# Side-chain replacements in a minibinder against signal peptidase I

The target was signal peptidase I from Thermoprotei.

Target sequence: MIVVLLVVNIGLRELTGTPSPIAVVRGNSMYPLLREGDIIILSKKSPNEIKVGDIIVYRSLRGSLIVHRVIEVEYVNGIYYFKTKGDNNILDDKFLNEYEDGLGINQNRVVGVAIKMGDSVLKIPYLGSIALILSGR

Starting minibinder: SKEALRDLIRQIEVIFGILDGYRTESGKETFREFMERFHALADDPNATLEEVEALYAEFMEAGKDVFARAGQIDVH

The two are predicted to dock like this:
């Protein structure tokens, strides 16, 4: 009940009546939260609504899309920058050379934000993960 | 683990509610039929993991057109 209300209150208002991006997870940088093949739904948030702990998708400076957790928010000269890290990575995205001016990911590179659902995110798990999910995780 | 299955069903229902604009009317009826089948497995004390996996595989195959119409991107 409570998890559904949180999703409805925040994400679904932004998504109602408009196309929503579907993201397919590749790799394991967000393991165990996100596994290879999981499908997540991305919402739009204004930069000032993105908080530490949110999981964002951003455009890498190398042209791919990265899904990582916000670990710090900087606000400099009217622009939000997000420091990010994959949950399964030892080092944050500074060490992927993704930060601008040492501040983080510029707000203009954020594609979307995963929708929170309790301690997890709203997702359709990859079929190969179903046994793990049903074991009572 | 029936609660985990019910939680999964809820997530699927929320997501396909978000994706409603990408479904045809016949696709919406098919979705309702799948949800009934999932709920039946959740309520069946004798349902096996293999039955759930088989239904999930069938559901994901049937949903491919919805995902394609919504557009999907790969994230790393």
């Amino acid at each position: 009940m409570i998890v559904v209300l949180l999703v409805v209150n925040i994400g679904l208002r932004e998504l109602t009546g408009t196309p929503s991006p579907i993201a397919v997870v590749r790799g394991n940088s967000m393991y165990p939260l996100l596994r290879e093949g999981d499908i997540i739904i991305l919402s739009k948030k204004s930069p000032n609504e993105i908080k530490v702990g949110d999981i964002i998708v951003y455009r890498s400076l190398r042209g791919s899309l990265i899904v990582h957790r916000v670990i710090e928010v900087e606000y400099v000269n009217g622009i939000y920058y997000f420091k990010t890290k994959g949950d399964n990575n030892i080092l944050d995205d500074k060490f992927l050379n993704e930060y601008e001016d040492g501040l983080g990911i510029n707000q203009n590179r954020v594609v979307g934000v995963a929708i929170k659902m309790g301690d997890s995110v709203l997702k359709i798990p990859y079929l190969g993960s179903i046994a793990l999910i049903l074991s009572g995780r | 683990s029936k609660e985990a299955l019910r939680d999964l069903i809820r997530q699927i229902e929320v997501i396909f509610g978000i994706l409603d604009g990408y479904r045809t009317e016949s696709g919406k009826e098919t979705f309702r039929e799948f949800m009934e089948r999932f709920h039946a497995l959740a309520d069946d004390p004798n349902a096996t993991l293999e039955e759930v996996e088989a239904l999930y595989a069938e559901f994901m195959e049937a949903g491919k057109d919805v995902f394609a119409r919504a557009g999907q991107i790969d994230v790393h």

All structures and changes in binding described here came from computation, and none was measured.

## The C-terminal strand and the first helix

The first mutant carried Val75→Ala in the binder's C-terminal strand and gave a predicted loss against the starting design. Valine had sat among target Ala23, Val25, Val57, Leu65 and Val67. With alanine the pose shifted, and the residue lay against target Gly27 and Ser29. Some backbone hydrogen bonds broke and others formed, an exchange that apparently did not pay in this sequence. The starting design was kept.

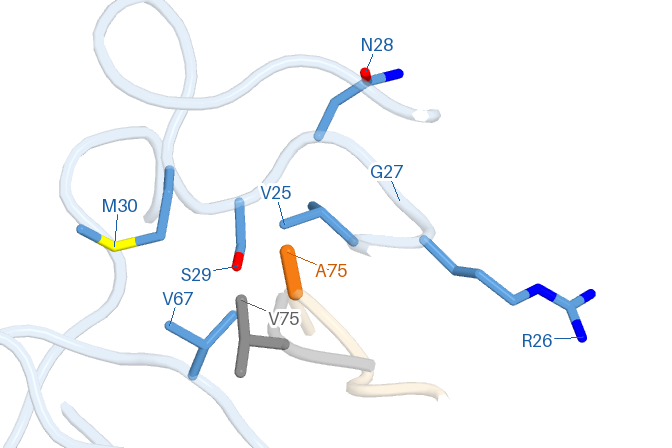
Val75→Ala near target Val25, Gly27 and Ser29, with the old binder laid onto the new pose, the old side chain gray, the new one orange and target residues blue. The close-ups each come from a single predicted structure, whose polar contacts are dashed; the text goes by what most predictions agree on, which may be fewer bonds.

Ile15→Leu in the first helix, Tyr22→Met in the following loop and Asp74→Asn in the strand together weakened the modelled interaction. Leucine kept most of isoleucine's contacts but lost target Lys123, and position 22 went from grazing the target to having no stable contact. Asparagine made a hydrogen bond to target Arg26 where aspartate had made a salt bridge. The loss could not be assigned to any one replacement.

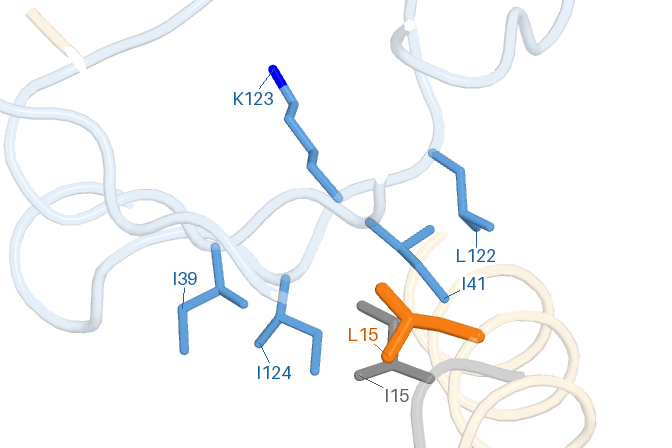
Ile15→Leu beside target Ile41, Leu122, Lys123 and Ile124.

A mutant combining Gln11→Phe, Val14→Ile and Asp74→Gln produced a large predicted loss and could not be placed reliably on the target. Binder Gln11 and Val14, both in the first helix, had touched target Leu122, and Gln11 had hydrogen-bonded to the backbone of target Lys123. A phenylalanine side chain cannot make that bond, which was one possible cause.

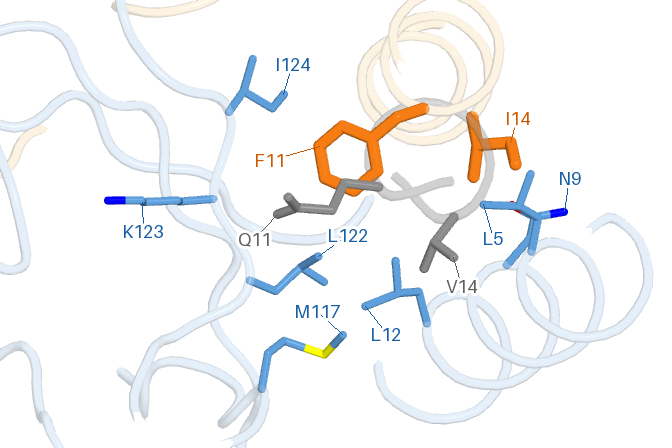
Gln11→Phe and Val14→Ile with target Met117, Leu122 and Lys123.

## Around target Arg26

Asp74→Arg alone left predicted binding about the same. The salt bridge to target Arg26 gave way to two positive charges close together, although the residues stayed in contact. Since even a charge reversal was tolerated, the salt bridge probably contributed little. The replacement was not kept.

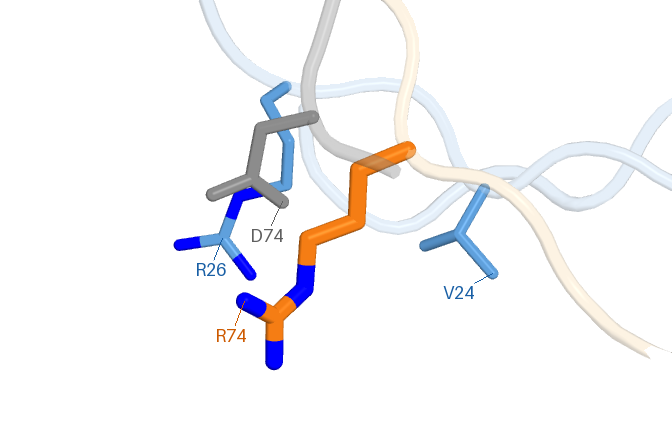
Asp74→Arg beside target Val24 and Arg26.

With Leu8→Gly, Ile73→Thr and Val75→Leu, the modelled interaction became much weaker, and no trustworthy pose emerged. Binder Leu8 had rested on target Pro125, while the two strand residues had both touched target Ala23 and Leu65. Glycine tends to destabilize helices, threonine adds polarity and leucine is bulkier than valine, so any of the three could have contributed.

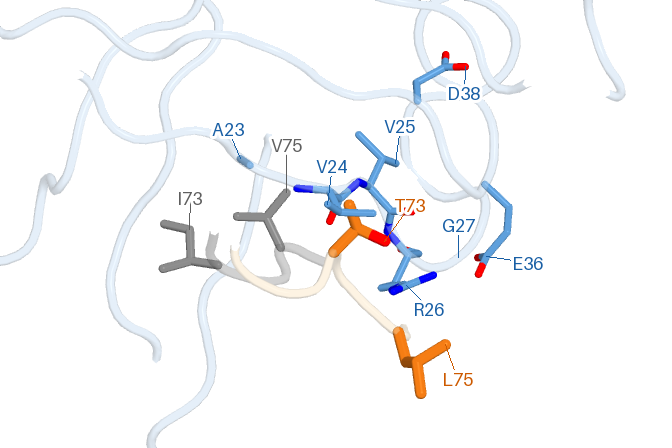
Ile73→Thr and Val75→Leu near target Ala23 through Gly27, with the mutant laid onto the earlier design's pose.

His76→Gln, at the binder's C-terminus, made no appreciable difference to predicted binding. Contact with target Arg26 disappeared, but the backbone hydrogen bonds to target Leu65 and Val67 remained. Such bonds require no particular side chain, which may explain the tolerance. The starting sequence was still the best design so far.

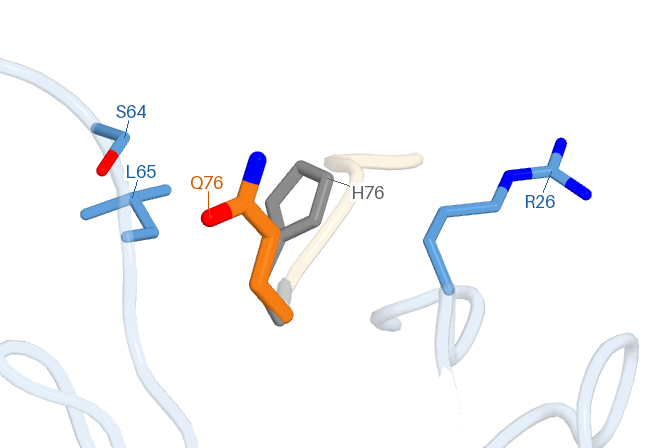
His76→Gln with target Arg26, Ser64 and Leu65.

## The helical face

The next mutant joined Ile15→Phe, Gly71→Gln and His76→Gln, and the result was a predicted gain. Isoleucine had touched target Ile41, Leu122, Lys123 and Ile124. Phenylalanine kept these and also reached target Ile22, Ile39 and Ile40, a hydrophobic surface suited to a broad ring. Binder Gln71 only brushed the target, and Gln76 preserved the terminal backbone bonds. The ring offered a plausible explanation, but its effect was not isolated. All three replacements were carried forward.

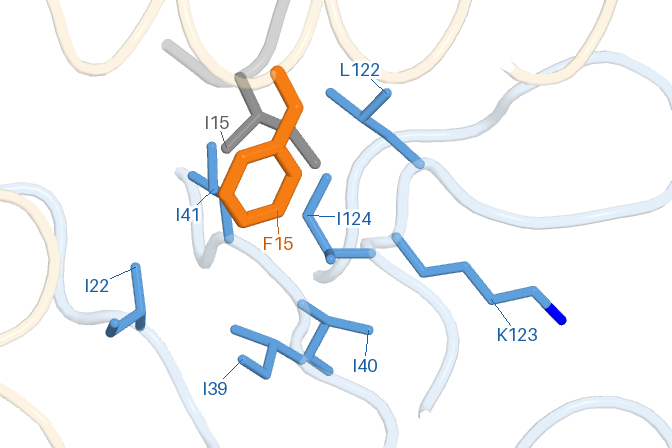
Ile15→Phe among target Ile22, Ile39, Ile40, Ile41 and Ile124.

Against this new best design so far, Tyr56→Leu, Ala57→Glu and Asp74→Leu brought a large predicted loss. The pose was uncertain, leaving only the former contacts as clues. In the binder's third helix, Tyr56 had hydrogen-bonded to the backbone of target Pro125 and lain against target Leu127 and Ile130, while Ala57 had also touched that leucine. Removing the hydroxyl or putting a charge beside this nonpolar patch might have hurt. The mutant also lacked the charge for the salt bridge to target Arg26.

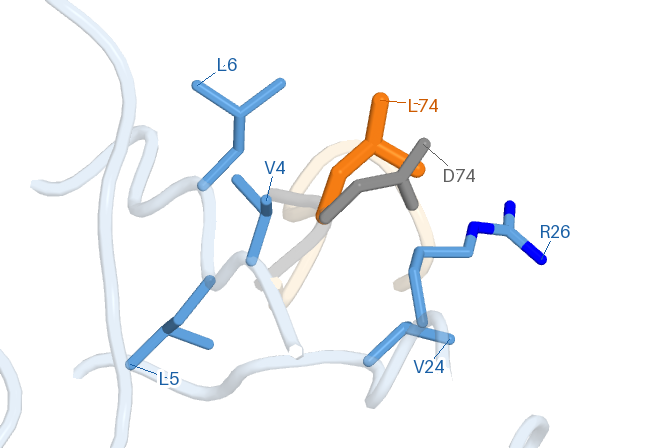
Asp74→Leu with target Leu5, Val24 and Arg26.

Ile12→Val, Glu53→Asp and Ile73→Leu made the modelled interaction far weaker, again without a dependable pose. The original binder residues had touched target Ile124, Ile130, and Ala23 with Leu65, respectively. Each replacement kept its chemical class while changing length or branching, so shape may have mattered, but the contacts did not reveal where.

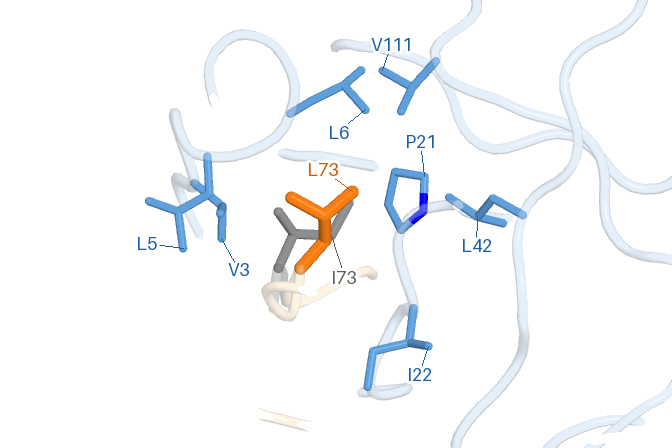
Ile73→Leu with target Pro21, Ile22, Leu42 and Val111.

The single replacement Gln11→Tyr caused a large predicted loss. Glutamine had lain against target Met117 and Lys123 and hydrogen-bonded to the latter's backbone. Tyrosine may have been too long and rigid to do the same, although the mutant's placement was too uncertain to confirm this.

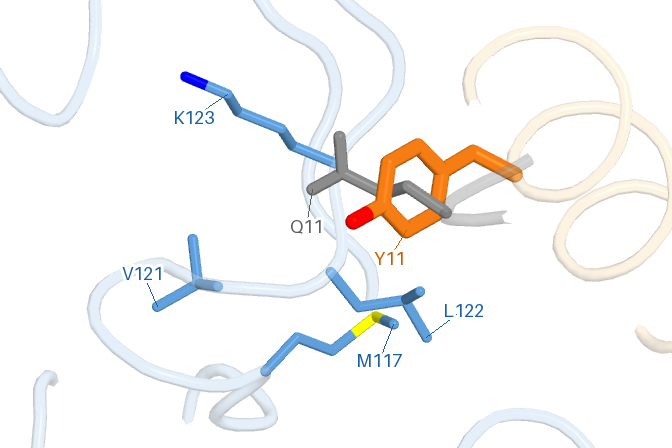
Gln11→Tyr near target Met117, Val121, Leu122 and Lys123.

## The strand's tip and the helix contacts

Asp74→Arg was tried again, now in the design containing Phe15, and predicted binding was essentially unchanged. Arginine gave up the salt bridge and only skimmed target Arg26 and Leu65. This again suggested that the charge pair was dispensable. Aspartate stayed in the best design so far.

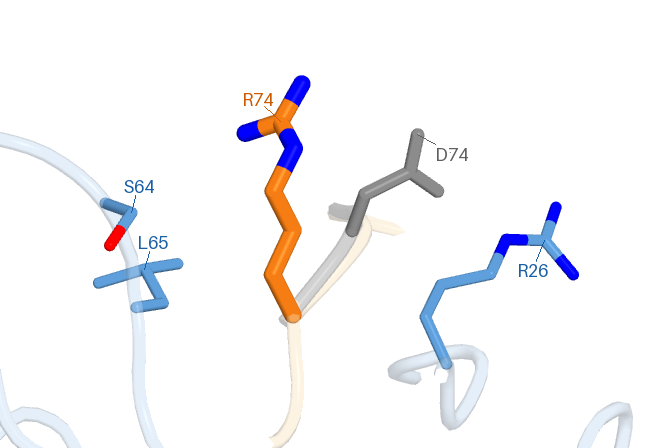
Asp74→Arg near target Arg26, Ser64 and Leu65, with the old binder laid onto the new pose.

Phe15→Ile, Arg23→Tyr and Gln76→His, two of them reversions, led to a large predicted loss. The pose shifted, and binder position 15 no longer reached target Ile22, Ile39 or Ile40. His76 traded its backbone bonds to target Leu65 and Val67 for hydrogen bonds to target Arg62 and Asn89. The loop tyrosine made only glancing contact with target Leu6, where arginine had had no stable partner. Reduced packing along the first helix was consistent with the loss, but the three effects could not be separated.

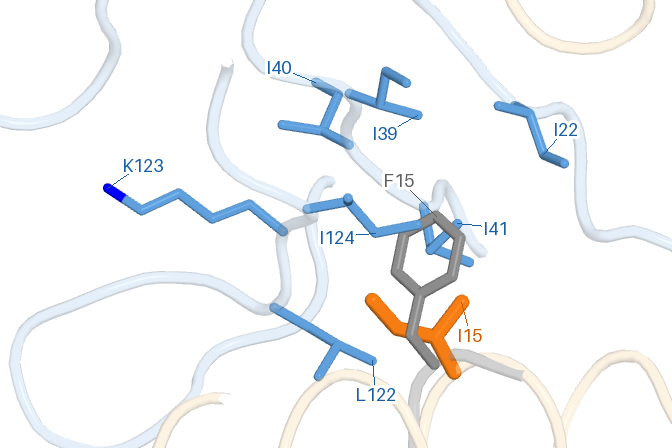
Phe15→Ile among target Ile22, Ile39, Ile40 and Ile41.

Val75→Ala, made this time alongside the retained Phe15, Gln71 and Gln76, strengthened the modelled interaction. As the pose shifted, position 75 left the hydrophobic site around target Val25 and Val57. Alanine settled against target Gly27, Ser29 and Met30, with backbone hydrogen bonds to target Arg26, Asn28 and Ser29. The strand appeared to have slid by two residues: binder Gln71 now paired with target Val24, and binder Asp74 with target Leu65 and Val67.

The same replacement had given a predicted loss in the starting design, so its value depended on the surrounding sequence. Perhaps glutamine at position 71 supported the shifted strand better than glycine had, though this was not tested separately. Ala75 was carried forward.

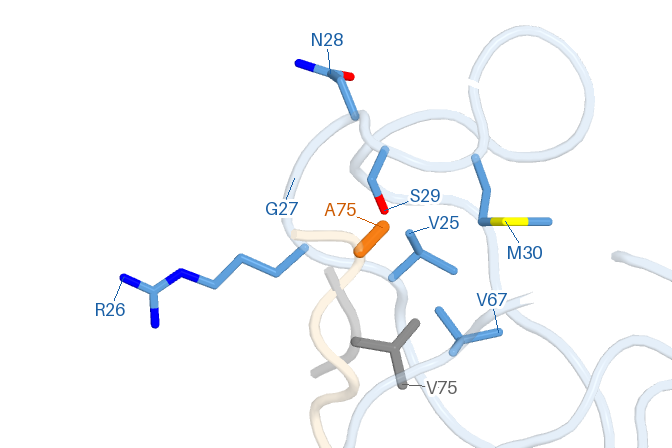
Val75→Ala near target Arg26 through Met30, with the old binder laid onto the new pose.

Gln11→His, Glu53→Met and Asp74→Arg together yielded a predicted gain. Histidine preserved the hydrogen bond to the backbone of target Lys123 and touched target Met117 and Leu122, suggesting that a compact polar ring could fit where tyrosine had not been tolerated. Methionine lay against target Ile130 and Ala131, nonpolar residues that glutamate had scarcely reached. Arginine kept the backbone pairing with target Leu65 and Val67. No single replacement could be credited, and all three entered the best design so far.

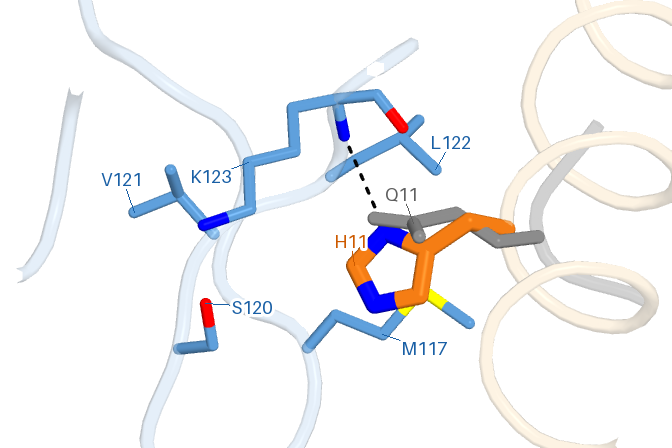
Gln11→His beside target Met117, Leu122 and Lys123.

## Along target Ser20 to Val25

Leu19→Arg, in the first helix, made the modelled interaction weaker. Leucine had rested on target Ile41, whereas arginine, in a shifted pose, touched target Ile22 and hydrogen-bonded to the backbone of target Ser20. Binder Arg69 and Gln71 both lost their own bonds to that serine. The new hydrogen bond thus seemed to cost more than it supplied.

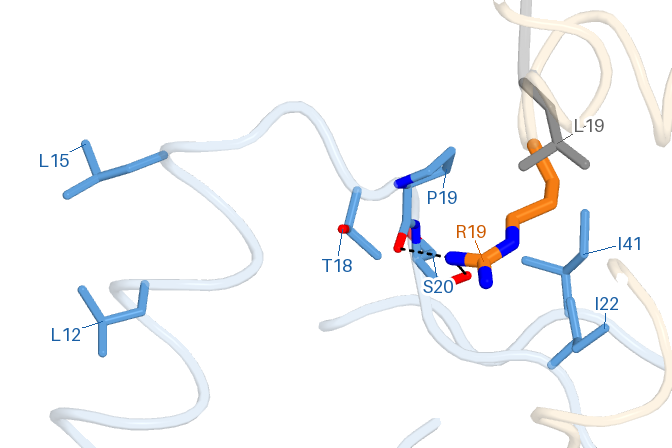
Leu19→Arg with target Ser20, Ile22 and Ile41.

For Phe15→Tyr, Phe31→Tyr and Gln71→Met, the prediction was a large loss, with no reliable pose. Binder Phe15 had occupied a hydrophobic patch, where a hydroxyl could be costly to bury. Gln71 had hydrogen-bonded to the backbone of target Ser20 through its amide, which methionine lacks. Phe31, in the binder's second helix, had only grazed target Leu5. Which replacement mattered most remained unresolved.

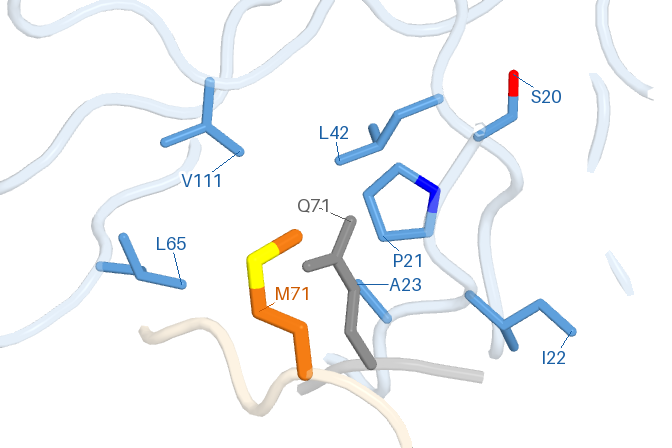
Gln71→Met near target Ser20, Ile22, Ala23 and Leu65.

Leu19→Met, Tyr22→Gln and Ile73→Val greatly weakened the modelled interaction. Methionine kept contact with target Ile41 and added target Ile22, while glutamine lost tyrosine's contact with target Gly11. Binder Ile73 had been filling the site once held by Val75, and the shorter valine kept its backbone bonds but no longer reached target Ile40. Farther away, binder His11 lost its hydrogen bond, and Leu8 and Met53 lost contact with target Ile130. The cost may therefore have been spread across the interface.

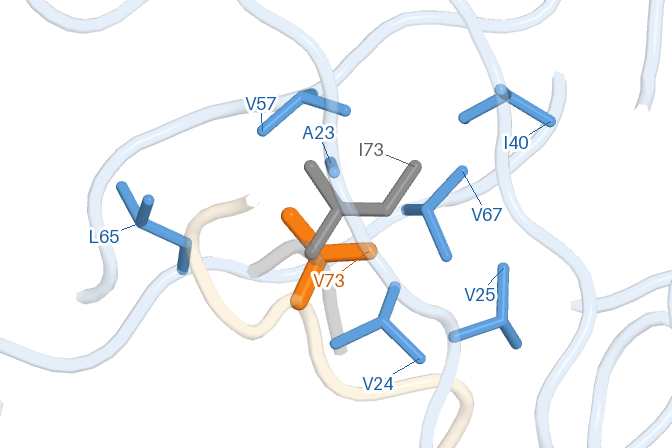
Ile73→Val among target Ala23, Val25, Ile40, Val57, Leu65 and Val67.

## What this target wants from a binder

The best design overall carried Gln11→His, Ile15→Phe, Glu53→Met, Gly71→Gln, Asp74→Arg, Val75→Ala and His76→Gln. It showed a large predicted gain over the start, and its interface was modelled with confidence.

Final sequence: SKEALRDLIRHIEVFFGILDGYRTESGKETFREFMERFHALADDPNATLEEVMALYAEFMEAGKDVFARAQQIRAQ

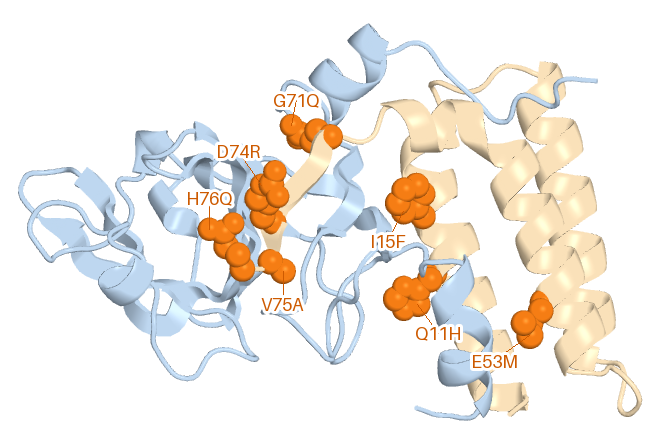
The whole final complex, with the target pale blue, the binder pale orange and the side chains that differ from the start as orange spheres.

The predictions favored a broad hydrophobic helical face. In the binder's first helix, this meant phenylalanine at position 15 against target Ile39, Ile40 and Ile41, with leucine rather than arginine at 19. Position 11 suited a modestly sized hydrogen-bonding side chain, glutamine or histidine, directed at the backbone of target Lys123. In the third helix, the favored design set Met53 and Tyr56 against target Ile130, with the tyrosine bonded to the backbone of target Pro125, although neither position was varied alone.

They also favored a strand paired with the target's backbone, with binder Gln71 bonded to target Ser20 and Ile73 filling the site around target Val25 and Val57. A small alanine at 75 was preferred only once Phe15, Gln71 and Gln76 were present. Position 74 accepted either charge, and position 76 accepted histidine or glutamine in the starting design.

The predictions argued most directly against tyrosine at 11 and arginine at 19. Every combination that disturbed Phe15, Tyr56 or Ile73 also brought a large predicted loss, so even conservative replacements at those binder positions deserve caution.